# A nanobody against a Fur family transcriptional regulator

An arginine on a helix near the target's N-terminus places a long, positively charged side chain at one end of the binding site. From there the site runs along a partly hydrophobic helical face and onto neighbouring loops. The target is a Fur family transcriptional regulator from Sulfurimonas sp., and the binder is a nanobody of 113 residues.

Target sequence: MPLESTERYIDLFCSMLKSDKLKCTPIRQDILRAFFKSGHLSIEEILNQVKASKQSVYSTLKLLLSYKIITKQTSNKNIFYELTRGNDHYHLICSRCCEHVEFSDSELIELIDSLAIKKNFKTNKLDIALYGLCEKCDIDN

Starting nanobody: DVQLQASGGGSVQAGGSLRLSCVASQNVSSFDLLGWYRQVPGSQRERVALILFGVISYAGSVEGRFTISRDNAKNSIYLQMNNLKPEDSAVYYCRAWDGGDYWGQGTQVTVSS

The two are predicted to dock like this:
Amino acid sequence: MPLESTERYIDLFCSMLKSDKLKCTPIRQDILRAFFKSGHLSIEEILNQVKASKQSVYSTLKLLLSYKIITKQTSNKNIFYELTRGNDHYHLICSRCCEHVEFSDSELIELIDSLAIKKNFKTNKLDIALYGLCEKCDIDN
Amino acid sequence: DVQLQASGGGSVQAGGSLRLSCVASQNVSSFDLLGWYRQVPGSQRERVALILFGVISYAGSVEGRFTISRDNAKNSIYLQMNNLKPEDSAVYYCRAWDGGDYWGQGTQVTVSS
Repeated sequence: MPLESTERYIDLFCSMLKSDKLKCTPIRQDILRAFFKSGHLSIEEILNQVKASKQSVYSTLKLLLSYKIITKQTSNKNIFYELTRGNDHYHLICSRCCEHVEFSDSELIELIDSLAIKKNFKTNKLDIALYGLCEKCDIDN
Repeated sequence: DVQLQASGGGSVQAGGSLRLSCVASQNVSSFDLLGWYRQVPGSQRERVALILFGVISYAGSVEGRFTISRDNAKNSIYLQMNNLKPEDSAVYYCRAWDGGDYWGQGTQVTVSS
């Protein structure tokens, strides 16, 4: 995740907390940043990365779960948490410089969902990659 | 700037239904967060339903009774409210966020017992 995208998400998280009359403390922000850095984290990994009490970590995880910002997963009897992936992720990949840009479009998602329903298919995840040339690489000399 | 116009409120008997609408001045697919909040006079505004990066969540008090949805063709989000209770009476506000934080003017829902 680019740093700008991380801080935009932190701003959104703070705005949601404020609307719920909760404080957007530095500890809560740092926990969310840890998820953008590591992708998935156990409780112990969070405690090692963020100087916070166990109570603060659990409190913050409860909030993140309630907003569905993160999900709880179990793998080989280990519990970890990871960022919730939206269902509408698209990747624009430059074939020349390999730069990746992510975006979403709800109209395309609805169309794809309607087509899947016609085939009696329940979509759990959508991940589409488009290969082409970015603006910098698409220069005609 | 983004403008949100909420409508669909009214008076209904307990057990009834209402559908709230919120029309945005731009494409609703461009927002990272869409949602409905409600406020009873003298109380804190509370979250009702959100669409956050396409993932829907509800407050526990309305889960199973309320449904949030969007219609990109009409630049609108909706809140279908079923099995209404007197405690659902409030002013309902729609919200959108894209880096800026936008709120509708509110629509009154009154549920009588």

Numbering is sequential along each chain and follows no antibody scheme. Every structure and outcome here is computed, and none is measured in an assay. Each round applies an edit to the current lead, initially the starting nanobody, and compares the result with that lead.

## CDR3 and the helical face

Round 1 makes R95T in CDR3, a large predicted loss. Binder R95 hydrogen-bonds to target S15 and S19, about a helical turn apart. Threonine is probably too short to reach across these serines as arginine does. The model cannot place the variant reliably, so its contacts are unknown.

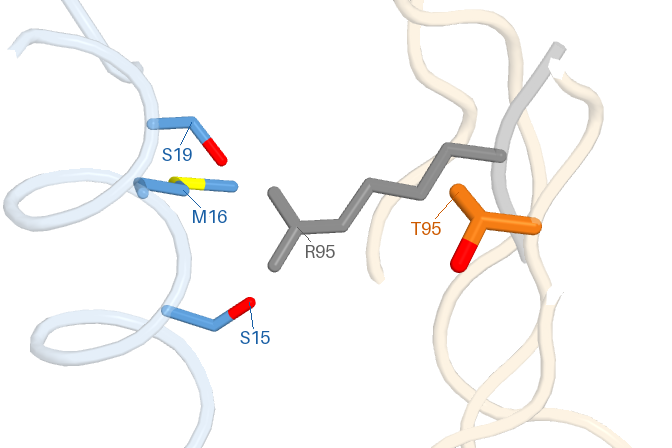
R95T beside target S15, M16 and S19, with the old side chain in gray, the new one in orange and target residues in blue. The close-ups each come from a single predicted structure, whose polar contacts are dashed; only those that persist from model to model count as bonds in the text.

In round 2, G99P scores about level with the current lead. Binder G99, also in CDR3, only grazes target R8, whereas the proline ring rests against it. The added contact brings no clear benefit, and glycine stays.

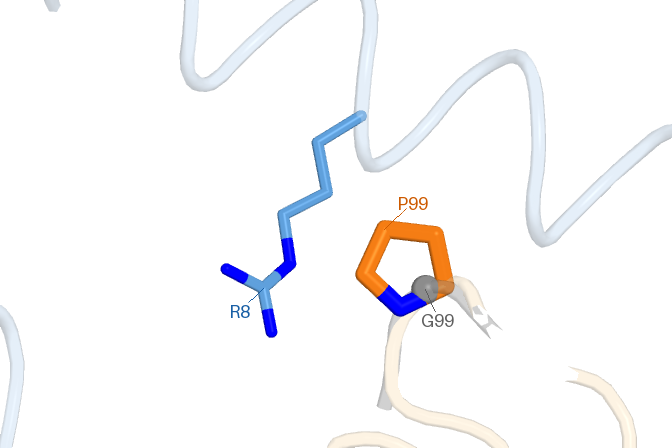
G99P shown with target R8.

## CDR2 and the target loops

With V55L, the round 3 variant is expected to be a weaker binder. Binder V55 lies against the target loop residues K68 and T84. Leucine is also hydrophobic, but it is longer and branches farther from the backbone, which may fit this space poorly. The variant has no dependable modelled placement with which to check that idea.

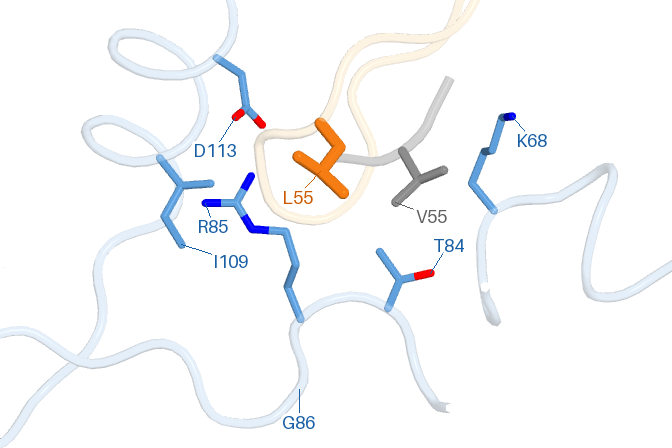
V55L with target K68, T84, R85, G86, I109 and D113.

Round 4 tests I56F and leaves the prediction essentially unchanged. Binder I56 makes only glancing contact with target K68. Phenylalanine instead lies against target E102, F103 and S104, and binder framework residue R70 also meets target E102. Reaching this additional surface earns no evident advantage, so the edit is not kept.

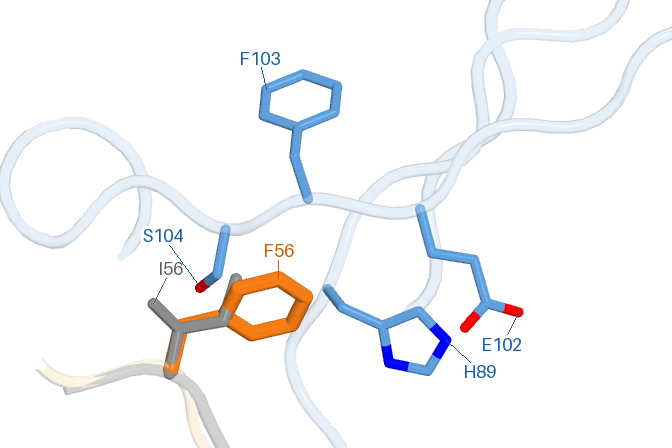
I56F with target H89, E102, F103 and S104, the old binder laid onto the new pose.

## The CDR1 salt bridge and the CDR2 backbone

D32E, in round 5, makes the nanobody more likely to bind, by the model. Binder D32 in CDR1 forms a salt bridge with target R8, and E32 preserves it. Since the partner is the same, the contacts alone do not explain the gain. Glutamate's extra methylene may let the charges meet in a more comfortable geometry. The E32 design becomes the current lead.

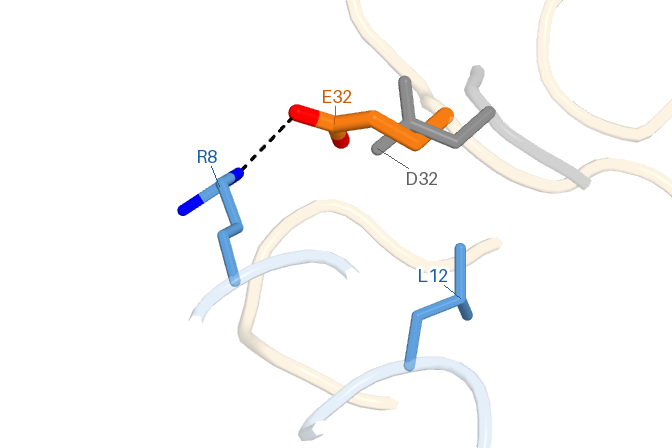
D32E near target R8 and L12.

Round 6 introduces I56P, a predicted gain. Proline, like isoleucine, only brushes target K68, and the differences appear elsewhere. Binder L33 gains contact with target M16, binder Y37 regains contact with target S19, and binder V55 does so with target K68. Proline restricts backbone rotation, so it plausibly holds CDR2 in a shape that helps the wider interface settle. The current lead now carries D32E/I56P.

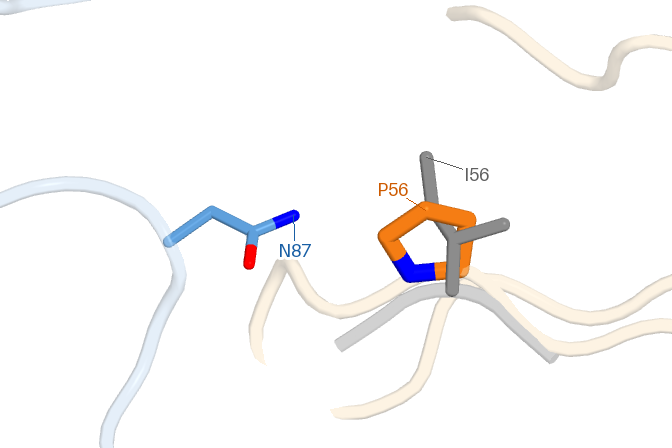
I56P with target N87, the old binder laid onto the new pose.

The E32N variant of round 7 scores below the current lead. The salt bridge from binder E32 to target R8 gives way to a hydrogen bond from neutral asparagine. Contacts also disappear between binder L33 and target M16, and between binder V55 and target K68. Taken with round 5, this suggests that both negative charge and reach matter opposite the arginine. Glutamate is retained.

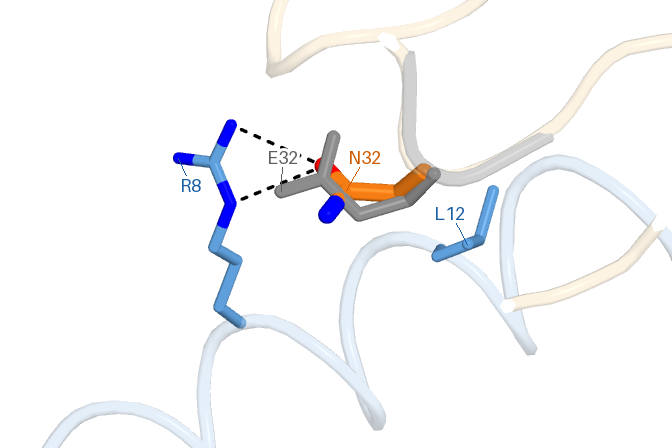
E32N beside target R8 and L12.

## Side chains along CDR2

In round 8, V55N is expected to give a much weaker binder. In the current lead, binder V55 nestles against target K68, T84 and G86. Asparagine meets target N87 instead, and the nanobody sits differently on the target. A polar amide seems a poor substitute for valine's compact nonpolar surface, even though the surrounding target residues are not typical hydrophobes.

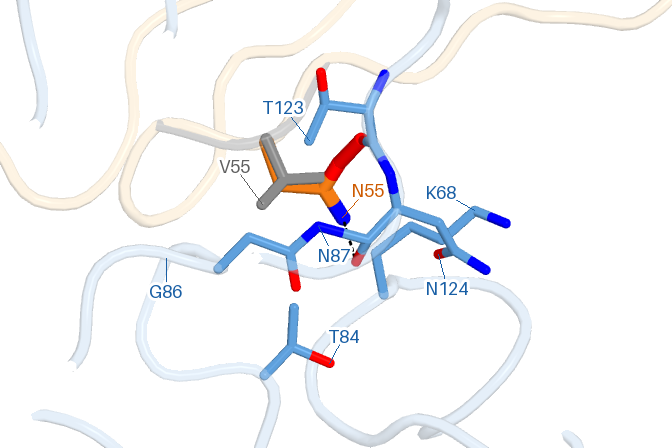
V55N with target K68, T84, G86, N87, T123 and N124, the old binder laid onto the new pose.

Round 9 makes L52M, and the variant is less likely to bind, by the model. Binder L52 sits on the hydrophobic patch formed by target L12, M16 and I69. Methionine touches the same residues, but the nanobody moves. Binder R47 gains a hydrogen bond to the backbone of target S66, and binder W97 contacts and hydrogen-bonds to target S15.

Meanwhile, binder Y37 leaves target S19, and binder V55 leaves target K68 and T84. Branched leucine may seat the nanobody better than flexible methionine does, and the new hydrogen bonds apparently do not compensate. Leucine stays.

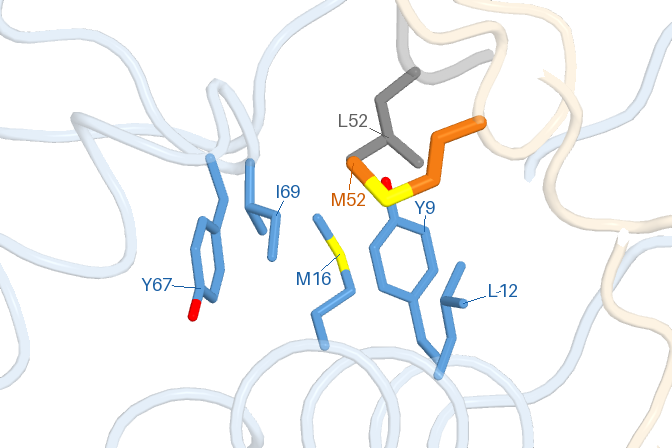
L52M among target Y9, L12, M16, Y67 and I69.

P56K, the edit in round 10, is a predicted loss. Lysine remains at the fringe of target K68, as proline was, but binder L33 loses its contact with target M16. That contact arrived with proline, which supports the inference that this position acts through loop shape. Repulsion between the lysines could also contribute. Proline is kept.

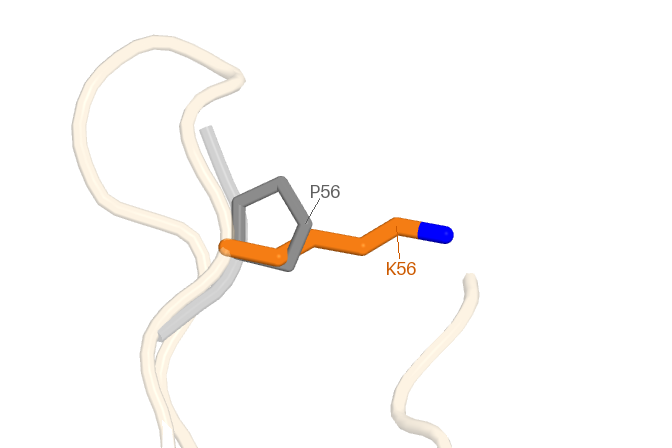
P56K with the old binder laid onto the new pose and no target residue close enough to draw.

## The serine pair and the loop surface

Round 11 tries R95S, which scores far below the current lead. Binder R95 still hydrogen-bonds to target S15 and S19 in the lead, whereas the serine variant yields no trustworthy complex. Serine and threonine can both form hydrogen bonds, so their shared result suggests that polarity is insufficient without arginine's length or charge.

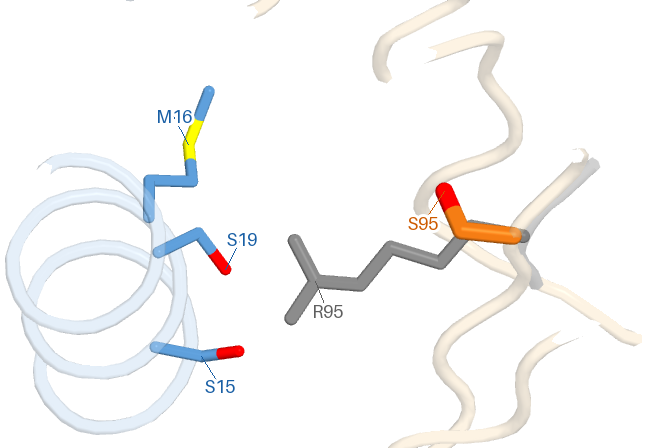
R95S with target S15, M16 and S19.

V55F brings a large predicted loss in round 12. Binder V55 fits against target K68, T84 and G86, where an aromatic ring is plausibly too bulky. This reading agrees with the leucine result, although it cannot be confirmed because the model leaves the variant's position uncertain.

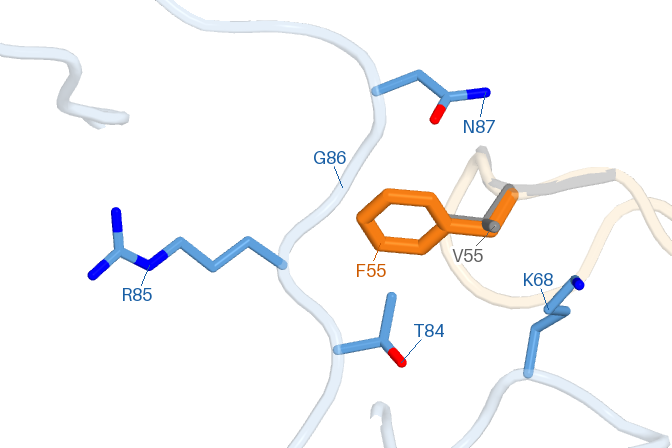
V55F with target K68, T84, R85, G86 and N87, the variant laid onto the earlier design's pose.

In round 13, V55S is far less likely to bind, by the model. Serine is small enough for the space beside target K68, T84 and G86, but it lacks valine's methyl groups, and no reliable arrangement emerges. Larger and more polar replacements alike fare poorly, which points to a need for both compact shape and nonpolar character. Valine remains.

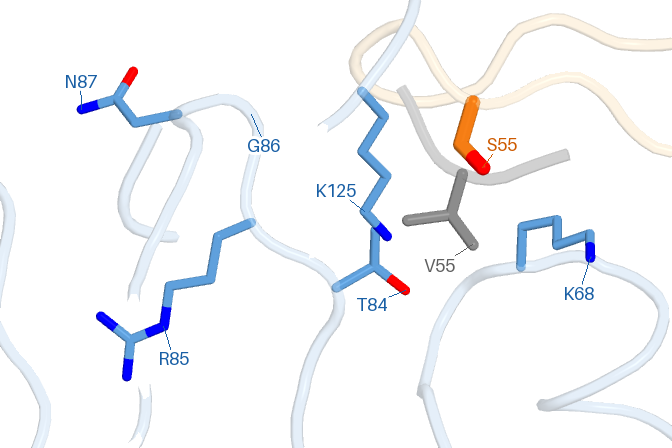
V55S with target K68, T84, R85, G86, N87 and K125.

## Polar contacts of CDR2

With F53Y, the round 14 design is expected to be a stronger binder. Binder F53 lies against target Y9 and L12. Tyrosine keeps the Y9 contact, gives up L12 and forms a hydrogen bond with target N87. That bond joins backbone to backbone, so it does not involve the new hydroxyl. Tyrosine may instead position the loop so that the main chains can pair. The edit is carried forward, giving a current lead of D32E/F53Y/I56P.

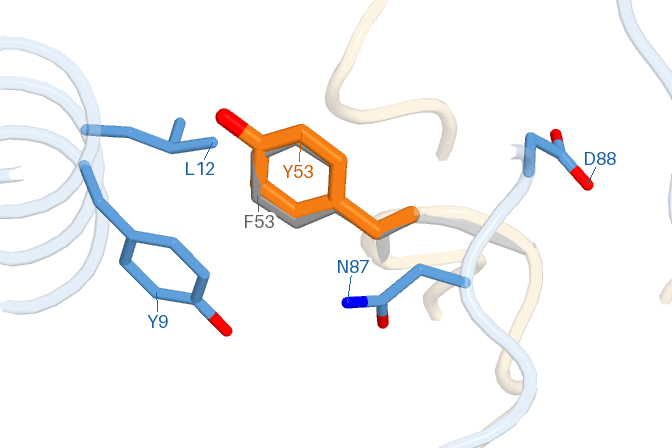
F53Y with target Y9, L12, N87 and D88, the old binder laid onto the new pose.

Round 15 applies S57N, with no clear predicted change. Binder S57 rests against target Y67 and K68, and asparagine keeps these contacts while adding a hydrogen bond to the Y67 backbone. Binder R47 gains hydrogen bonds with target D20 and S66, but binder D101 loses its bond to target S15. These changes may offset one another, and serine stays.

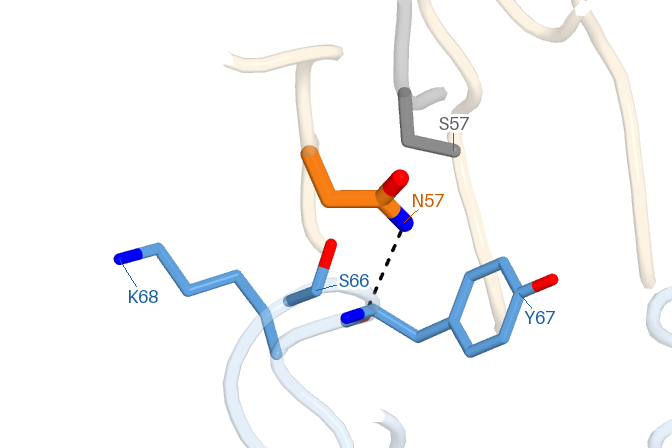
S57N beside target S66, Y67 and K68.

## The resulting interface

The best design overall is D32E/F53Y/I56P. It scores far above the starting nanobody, and the model is confident in its interface.

Final nanobody: DVQLQASGGGSVQAGGSLRLSCVASQNVSSFELLGWYRQVPGSQRERVALILYGVPSYAGSVEGRFTISRDNAKNSIYLQMNNLKPEDSAVYYCRAWDGGDYWGQGTQVTVSS

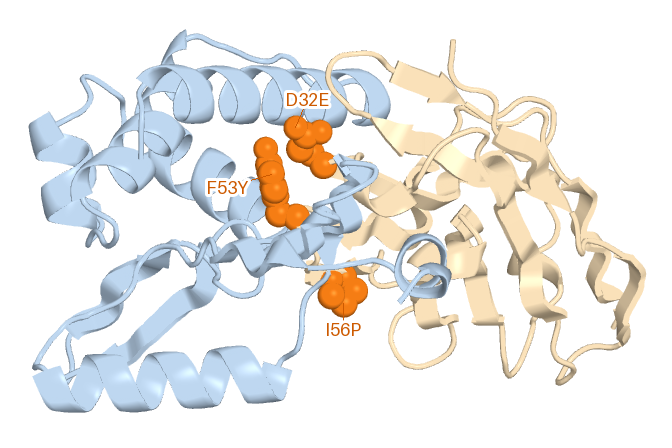
The whole final complex, with the target in pale blue, the binder in pale orange and the side chains that differ from the start as orange spheres.

Along the target's helical face, the predictions favor an acidic side chain at binder position 32, preferably glutamate, opposite target R8. They also favor arginine at binder position 95 to span target S15 and S19, and leucine at 52 on the patch of target L12, M16 and I69.

Toward the target's loops, they favor compact, nonpolar valine at binder position 55, against target K68, T84 and G86. Tyrosine is preferred at 53, beside target Y9 and N87. Proline is preferred at 56, apparently for backbone shape more than direct contact.

Other parts of the modelled interface are never edited, so their best side chains are unknown. Binder L33 and W97 cover the helix around target L12, while framework R47 and R70 form salt bridges with target D20 and D88, respectively.

The predictions argue against short polar residues at binder position 95, a neutral amide at 32, methionine at 52, lysine at 56, and larger or polar residues at 55. Extra contacts alone, as at 57 and 99, bring no clear predicted gain. What the model favors is well-fitting side chains that keep the helical face and the loops engaged together.